# A minibinder on the loops of a PAAR domain

The binder covers a patch of loops where hydrophobic side chains lie among backbone groups available for hydrogen bonding. This surface belongs to a zinc-binding Pro-Ala-Ala-Arg (PAAR) domain protein from Enterobacterales, involved in type VI secretion.

Target sequence: MRCLITQGCPTSTGGKVLQGMVSVSIKGLPVTVLGMQASCAACKGVGAIVASGPRFVSIKGTLVALEGDIVSCACPRGSNVVLPQIVTVQAL

Starting minibinder, 87 residues: SPNAFELRPIKLPAGANILLMINKKRAVAHLALPKGLSKKDKKKIKKKARKDLKKIFKEFGLSAKKMIKLVEKAVDAGKENARLEVQ

Computed backbone of the complex, before any changes:
Amino acid sequence: MRCLITQGCPTSTGGKVLQGMVSVSIKGLPVTVLGMQASCAACKGVGAIVASGPRFVSIKGTLVALEGDIVSCACPRGSNVVLPQIVTVQAL
Amino acid sequence: SPNAFELRPIKLPAGANILLMINKKRAVAHLALPKGLSKKDKKKIKKKARKDLKKIFKEFGLSAKKMIKLVEKAVDAGKENARLEVQ
């Protein structure tokens, strides 16, 4: 099972997740859905979080971001991925 | 899809919360409690949790009875993090 992603989560290239749904939080941190943005420290840009593999949990019709999802920044695809900061909540 | 789940937050008193993943067949709750809850705070948490769980489970056509029992037991025990499942 893969951890949910929240605003402020690190990425593998030293970036961070910039957005989350304010209405849904884990320990005060908004839960992130696919299409929200994360930064990249390597290319100094931003990109949308896109799916890496299936997921089955949504918030009001939008699928959640999960650990290992790809940040579509200027780096080679798959090099910048989102990493969790809250490890006690995993998607089904 | 029968395997698709909706994530619903339940805000609880004293800084506690539940994140509920639910569909028409089953539910998983992630309960988070702060340390050092008083008996008074635990009572308030259980009351709000019971109310909100009944409402959400009814929306999905499920009985909340089993989940309420699991949540109340975890709150009484002071578990800071609990993953609770019903089907």
């Amino acid at each position: 099972m893969r951890c949910l992603i929240t605003q402020g989560c690190p990425t593998s290239t030293g970036g961070k997740v910039l957005q989350g749904m304010v209405s849904v939080s884990i320990k005060g941190l908004p839960v992130t859905v696919l299409g929200m943005q994360a930064s990249c420290a390597a290319c100094k840009g931003v990109g949308a979080i896109v799916a890496s593999g299936p997921r089955f949990v949504s918030i009001k019709g939008t699928l959640v971001a999960l650990e290992g999802d790809i940040v579509s920044c200027a780096c080679p695809r798959g090099s910048n991925v989102v990493l969790p900061q809250i490890v006690t909540v995993q998607a089904l | 899809s029968p395997n698709a789940f909706e994530l619903r937050p339940i805000k609880l008193p004293a800084g506690a919360n539940i994140l509920l993943m639910i569909n028409k067949k089953r539910a998983v709750a992630h309960l988070a409690l702060p340390k050092g809850l008083s008996k008074k705070d635990k009572k308030k948490i259980k009351k709000k949790a019971r109310k909100d769980l009944k409402k959400i489970f009814k929306e999905f056509g499920l009985s909340a009875k089993k989940m309420i029992k699991l949540v109340e037991k975890a709150v009484d025990a002071g578990k800071e993090n609990a993953r609770l499942e019903v089907q």

All structures and binding effects here come from computation, not experiment.

Initially, binder Phe5 makes backbone hydrogen bonds with target Phe56 and Ser58, and binder Leu7 also pairs with that serine. The binder's second and third strands reach the target's C-terminal stretch, Thr88 to Leu92. Each variant is built on the running best and compared with it, beginning with the starting design.

## Facing the target's C-terminal stretch

Would M21F with V28M tighten or loosen the grip on the target? Loosen it, by prediction. On the binder's second strand, Met21 touches target Leu4, Val57, Ala91 and Leu92, whereas Phe21 reaches Val57 and Val89. On the third strand, Met28 loses valine's contact with target Leu92, and binder Phe5 lets go of that leucine too. Uncovering it may be the cost, though neither change can be blamed alone.

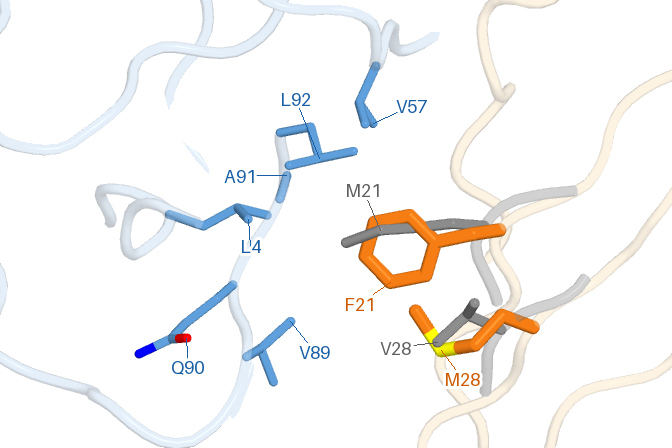
M21F and V28M near target Val57, Val89 and Leu92, with old side chains gray, new ones orange and target residues blue. Only one of the repeated predictions is pictured each time, with dashes for its possible hydrogen bonds; a bond that most other predictions lack is treated as absent in the text.

Would the H30L variant hurt the binder's grip? Yes, predicted binding weakens sharply. His30, on the binder's third strand, hydrogen-bonds to the backbone of target Thr88 and rests against Val89. With leucine, no reliable binding arrangement emerges, perhaps because a hydrocarbon side chain cannot supply that bond.

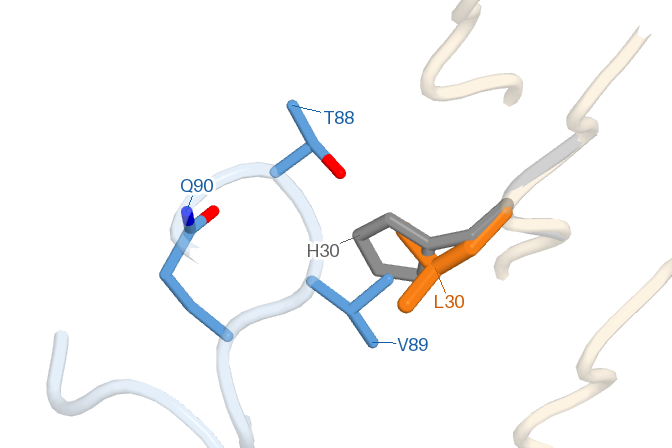
H30L laid onto the earlier pose, beside target Thr88, Val89 and Gln90.

Should I prioritize H30R when choosing which binders to make? No, expected binding falls steeply. Arginine can donate hydrogen bonds, yet this variant also lacks a dependable placement. Histidine's compact ring may fit beside target Thr88 and Val89 in a way that neither replacement matches.

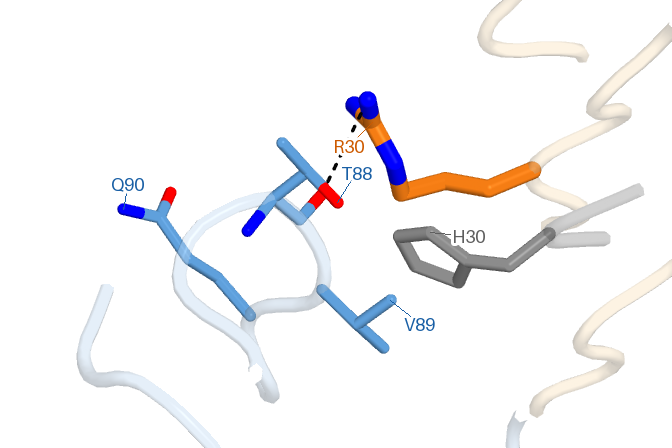
H30R beside target Thr88, Val89 and Gln90.

Would M21P with H30Q tighten or loosen the grip? Loosen it greatly, as modelled. The binder's position becomes uncertain, so no new contacts can be assigned. Proline tends to disrupt strands, and glutamine removes the ring next to target Val89; either could be responsible.

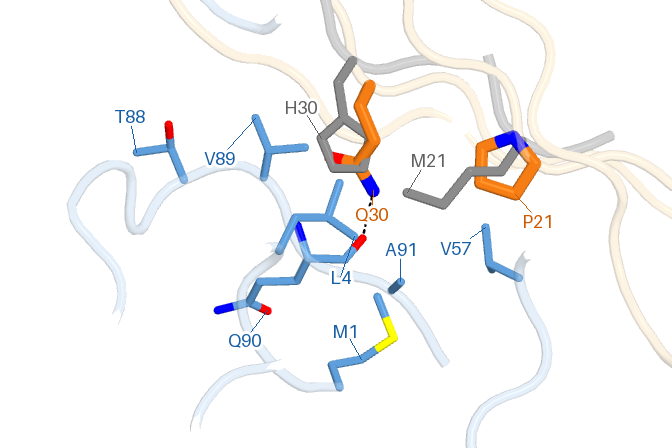
M21P and H30Q near target Leu4, Val57, Thr88 and Val89.

## The binder's outer strands

Would E6F with P9I hurt the grip? Yes, computed binding is far weaker. On the binder's first strand, Glu6 only grazes target Ser58 and Lys60, while Pro9 lies against target Val24. The variant has no convincing docked position. Losing either the charge or proline's rigidity might unsettle this strand.

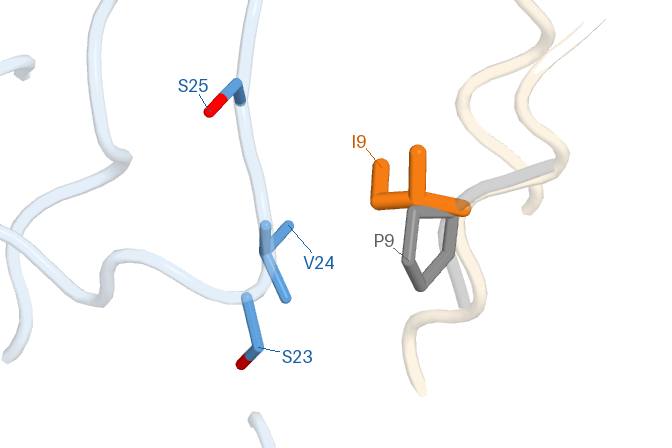
P9I laid onto the earlier pose, near target Ser23, Val24 and Ser25.

Should I prioritize N3Y with R83F? No, predicted binding drops a long way. Binder loop residue 3 skims target Phe56 before and after, and fourth-strand residue 83 stays against target Met1. Binder Asn81 loses contact with target Thr88, but that hardly explains so large a fall.

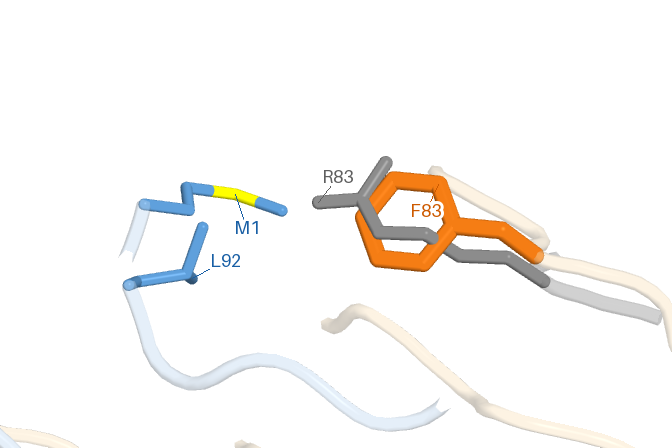
R83F with target Met1 and Leu92.

## Around target Leu92

Would M21F with V28I tighten or loosen the grip? It is predicted to loosen severely. Both original side chains touch target Leu92, and with the bulkier pair the binder cannot be placed reliably. Both Phe21 variants fare poorly, suggesting an awkward fit for the ring, although neither isolates it.

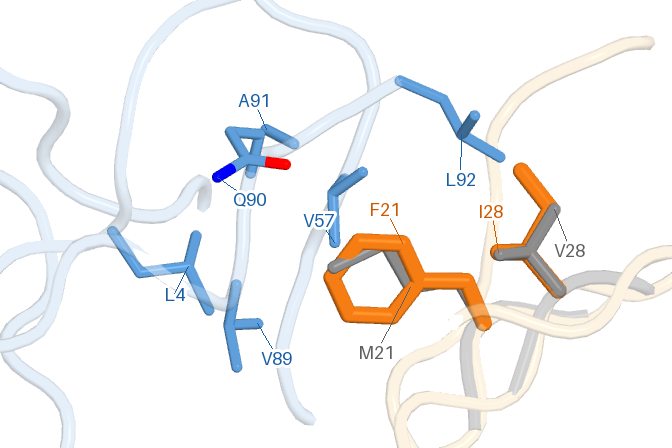
M21F and V28I laid onto the earlier pose, near target Val57, Ala91 and Leu92.

Would the V28D variant hurt the grip? No, predicted binding holds about steady. Aspartate touches target Leu92 as valine does, so this position may be exposed enough to keep a charge in water. The change is not carried forward.

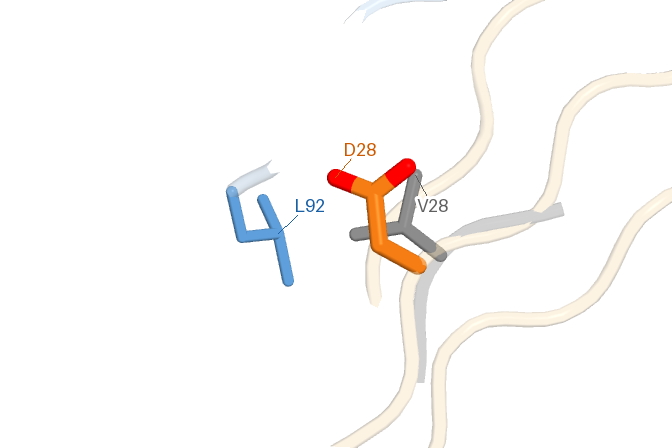
V28D beside target Leu92.

Should I put M21L high on the list to make? No, computed binding falls sharply. The binder adopts a different pose, with Leu21 against target Val24, away from methionine's former partners. Hydrophobicity alone seems insufficient here, and leucine's branched shape may fit the original site badly.

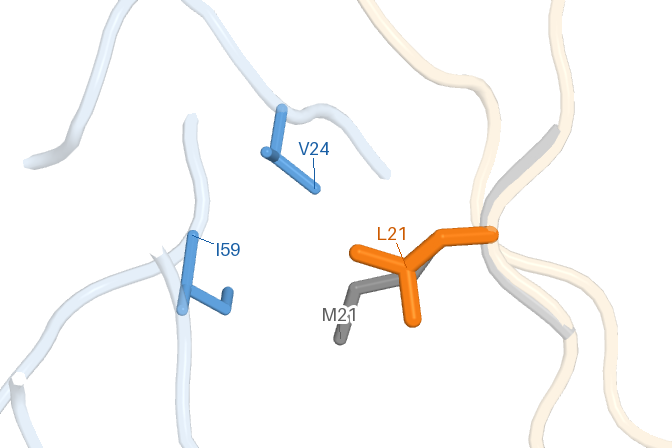
M21L near target Val24 and Ile59, with the old binder laid onto the new pose.

## The binder's first and second strands

Would E6L tighten or loosen the grip? Loosen it markedly, by prediction. The pose shifts, and binder residue 6 trades faint contact with target Ser58 and Lys60 for faint contact with Ser25. Glutamate may help set the orientation, perhaps through attraction to that lysine.

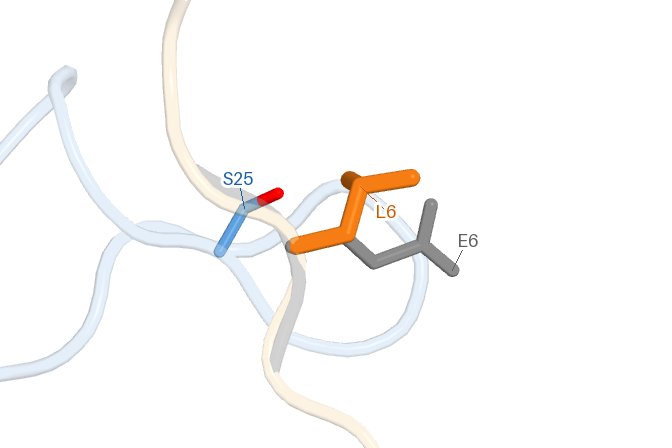
E6L near target Ser25, with the old binder laid onto the new pose.

Would E6L with L19M hurt the grip? Yes, modelled binding is much weaker. Leu19, on the binder's second strand, lies against target Ser25 and Ile26, but the variant yields no trustworthy pose. Since E6L is damaging alone, methionine's effect is unknown. The starting design is still the running best.

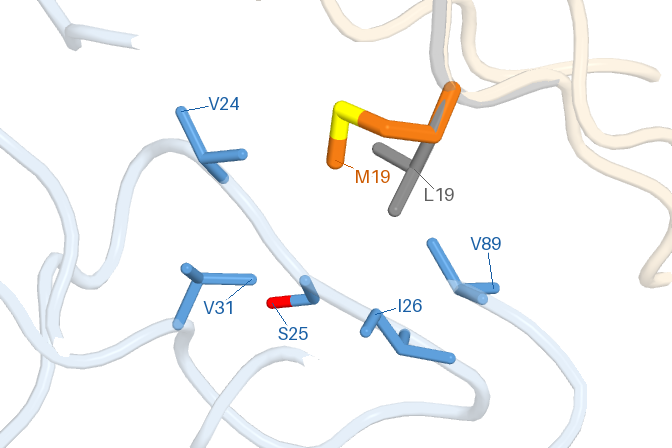
L19M laid onto the earlier pose, near target Val24, Ser25 and Ile26.

Should I prioritize M21Q? Yes, predicted binding rises greatly, and this becomes the running best. Glutamine keeps methionine's contacts with target Ala91 and Leu92 and adds hydrogen bonds to the backbone of Gln90 and Leu92. It leaves target Leu4 and Val57, while binder Leu7 picks up target Leu4 and Val31, and binder Asn17 bonds to the backbone of target Ser25. An unbranched chain of similar reach, now tipped with an amide, appears to suit these backbone groups.

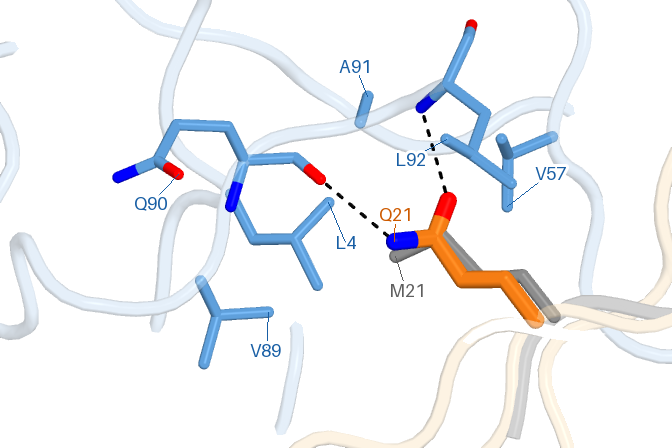
M21Q among target Leu4, Val57, Gln90, Ala91 and Leu92.

## Along the target loop from Ser23 to Lys27

Would P9T tighten or loosen the grip? Likely neither, as predicted binding is about level. Threonine exchanges proline's contact with target Val24 for a hydrogen bond to the Ser25 backbone, and binder Asn81 leaves target Thr88. Gains and losses may cancel, and the running best keeps Pro9.

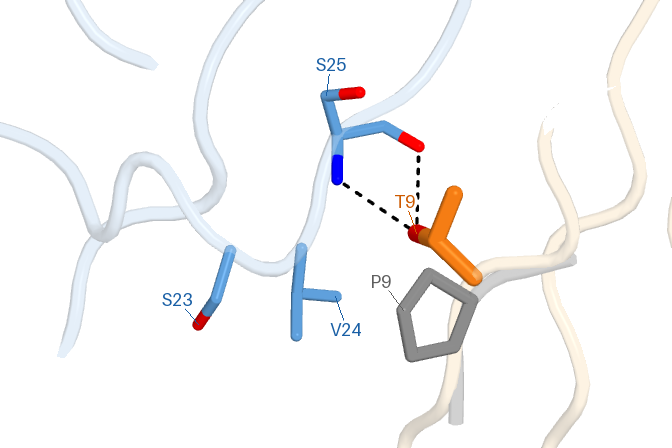
P9T beside target Ser23, Val24 and Ser25.

Would A4S with N17E hurt the grip? No, it is expected to improve it, and both changes join M21Q in the running best. Binder loop residue 4 only brushes target Phe56 either way. On the second strand, Glu17 retains asparagine's hydrogen bond to the backbone of target Lys27 but gives up Ser25 and Ile26. Binder Ala32 also loses its packing against that lysine. Attraction between glutamate and lysine might help, but the contacts do not explain the gain, and neither change is tested alone.

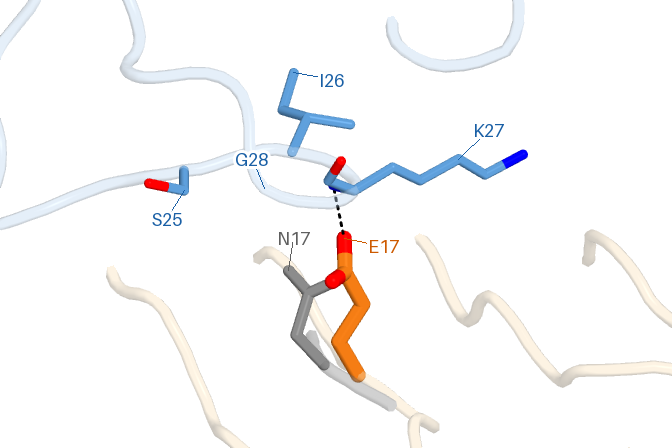
N17E beside target Ser25, Ile26 and Lys27.

Should I prioritize E17V with Q21I? No, expected binding falls heavily. Binder Val17 meets target Met1, Ile21 scarcely reaches target Val24, Ser58 and Ile59, and binder Phe5 and Leu7 lose some packing. Neither new side chain can hydrogen-bond, so losing the links to target Lys27, Gln90 and Leu92 is a plausible cause.

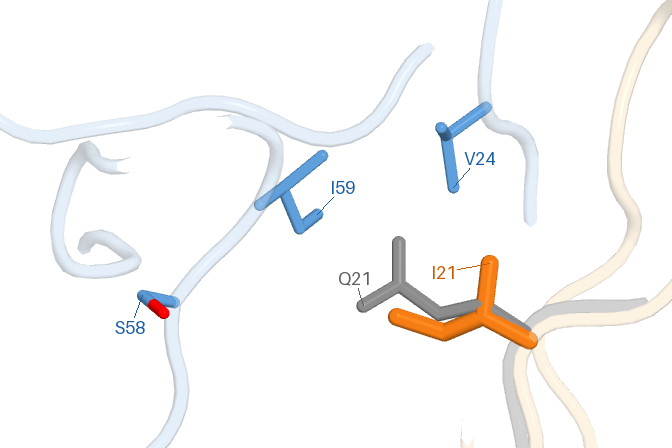
Q21I near target Val24, Ser58 and Ile59, with the old binder laid onto the new pose.

Would S1F with E17I tighten or loosen the grip? Loosen it greatly, as computed. At the binder's N-terminus, phenylalanine loses serine's glancing contact with target Phe56. Binder Ile17 merely skims target Ser25, and both binder positions 17 and 81 lose their hydrogen bonds to target Lys27. Those losses may matter, although S1F could share the blame.

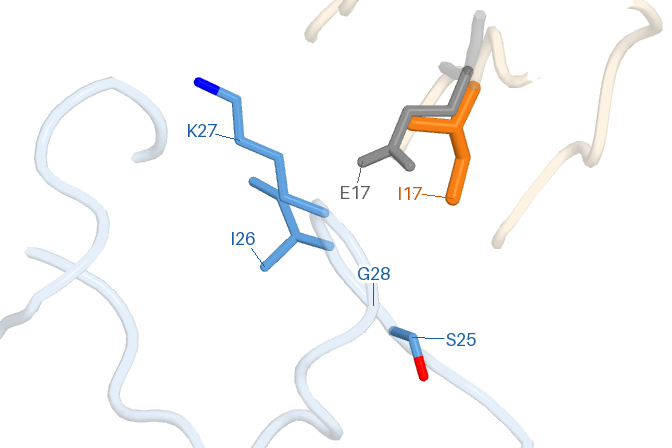
E17I near target Ser25, Ile26 and Lys27.

Would P9H with E17D hurt the grip? No, binding is predicted to stay much the same. Binder His9 keeps the contact with target Val24 and adds packing and a backbone hydrogen bond at Ser25. Binder Asp17 preserves the bond to target Lys27 and touches Ile26, while binder Ala32 meets both. The extra contacts bring no clear benefit, and neither change is kept.

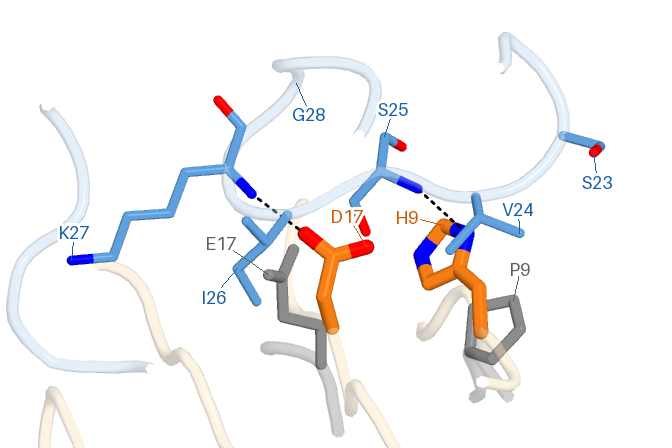
E17D and P9H along target Ser23 to Gly28.

Should I prioritize R26K with A32L? There is no particular reason to, as modelled binding is essentially unchanged. In a binder loop, Lys26 loses most of arginine's contact with target Leu92. On the third strand, Leu32 reaches target Lys27 better than alanine does, but binder Asn81 loses its hydrogen bond there. These effects may offset each other, and the running best stands.

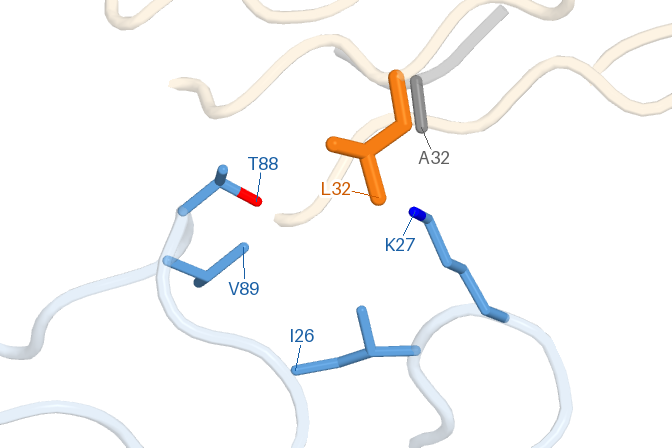
A32L near target Ile26, Lys27, Thr88 and Val89.

## The whole interface

The best design overall carries A4S, N17E and M21Q, and is predicted to bind far better than the start, with a confidently modelled interface.

Final sequence: SPNSFELRPIKLPAGAEILLQINKKRAVAHLALPKGLSKKDKKKIKKKARKDLKKIFKEFGLSAKKMIKLVEKAVDAGKENARLEVQ

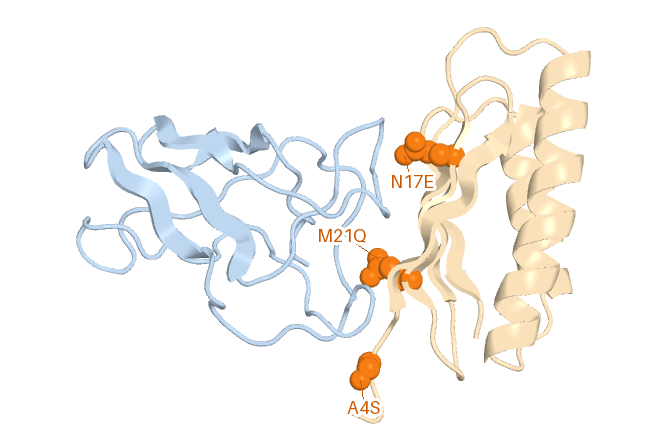
The final complex, with the target pale blue, the binder pale orange and the side chains changed by A4S, N17E and M21Q as orange spheres.

The predictions favor a binder that combines hydrophobic packing with hydrogen bonds to the target's backbone. Binder Phe5 and Leu7 pair with the backbone around target Phe56 and Ser58 while covering hydrophobic side chains, and binder Leu19 covers target Ile26. Glutamine is favored at binder position 21, bonding to target Gln90 and Leu92, and histidine at 30, bonding to target Thr88. Binder position 17 appears to want a polar side chain, such as glutamate or aspartate, that reaches the backbone of target Lys27.

Binder positions 9, 26, 28 and 32 tolerate some substitutions without clear gain. The predictions argue against branched or aromatic hydrophobic residues at 21, replacing His30, and making Glu6 hydrophobic despite its scant contact. Hydrophobic residues at 17 and proline at 21 also look best avoided, though that evidence comes only from paired changes.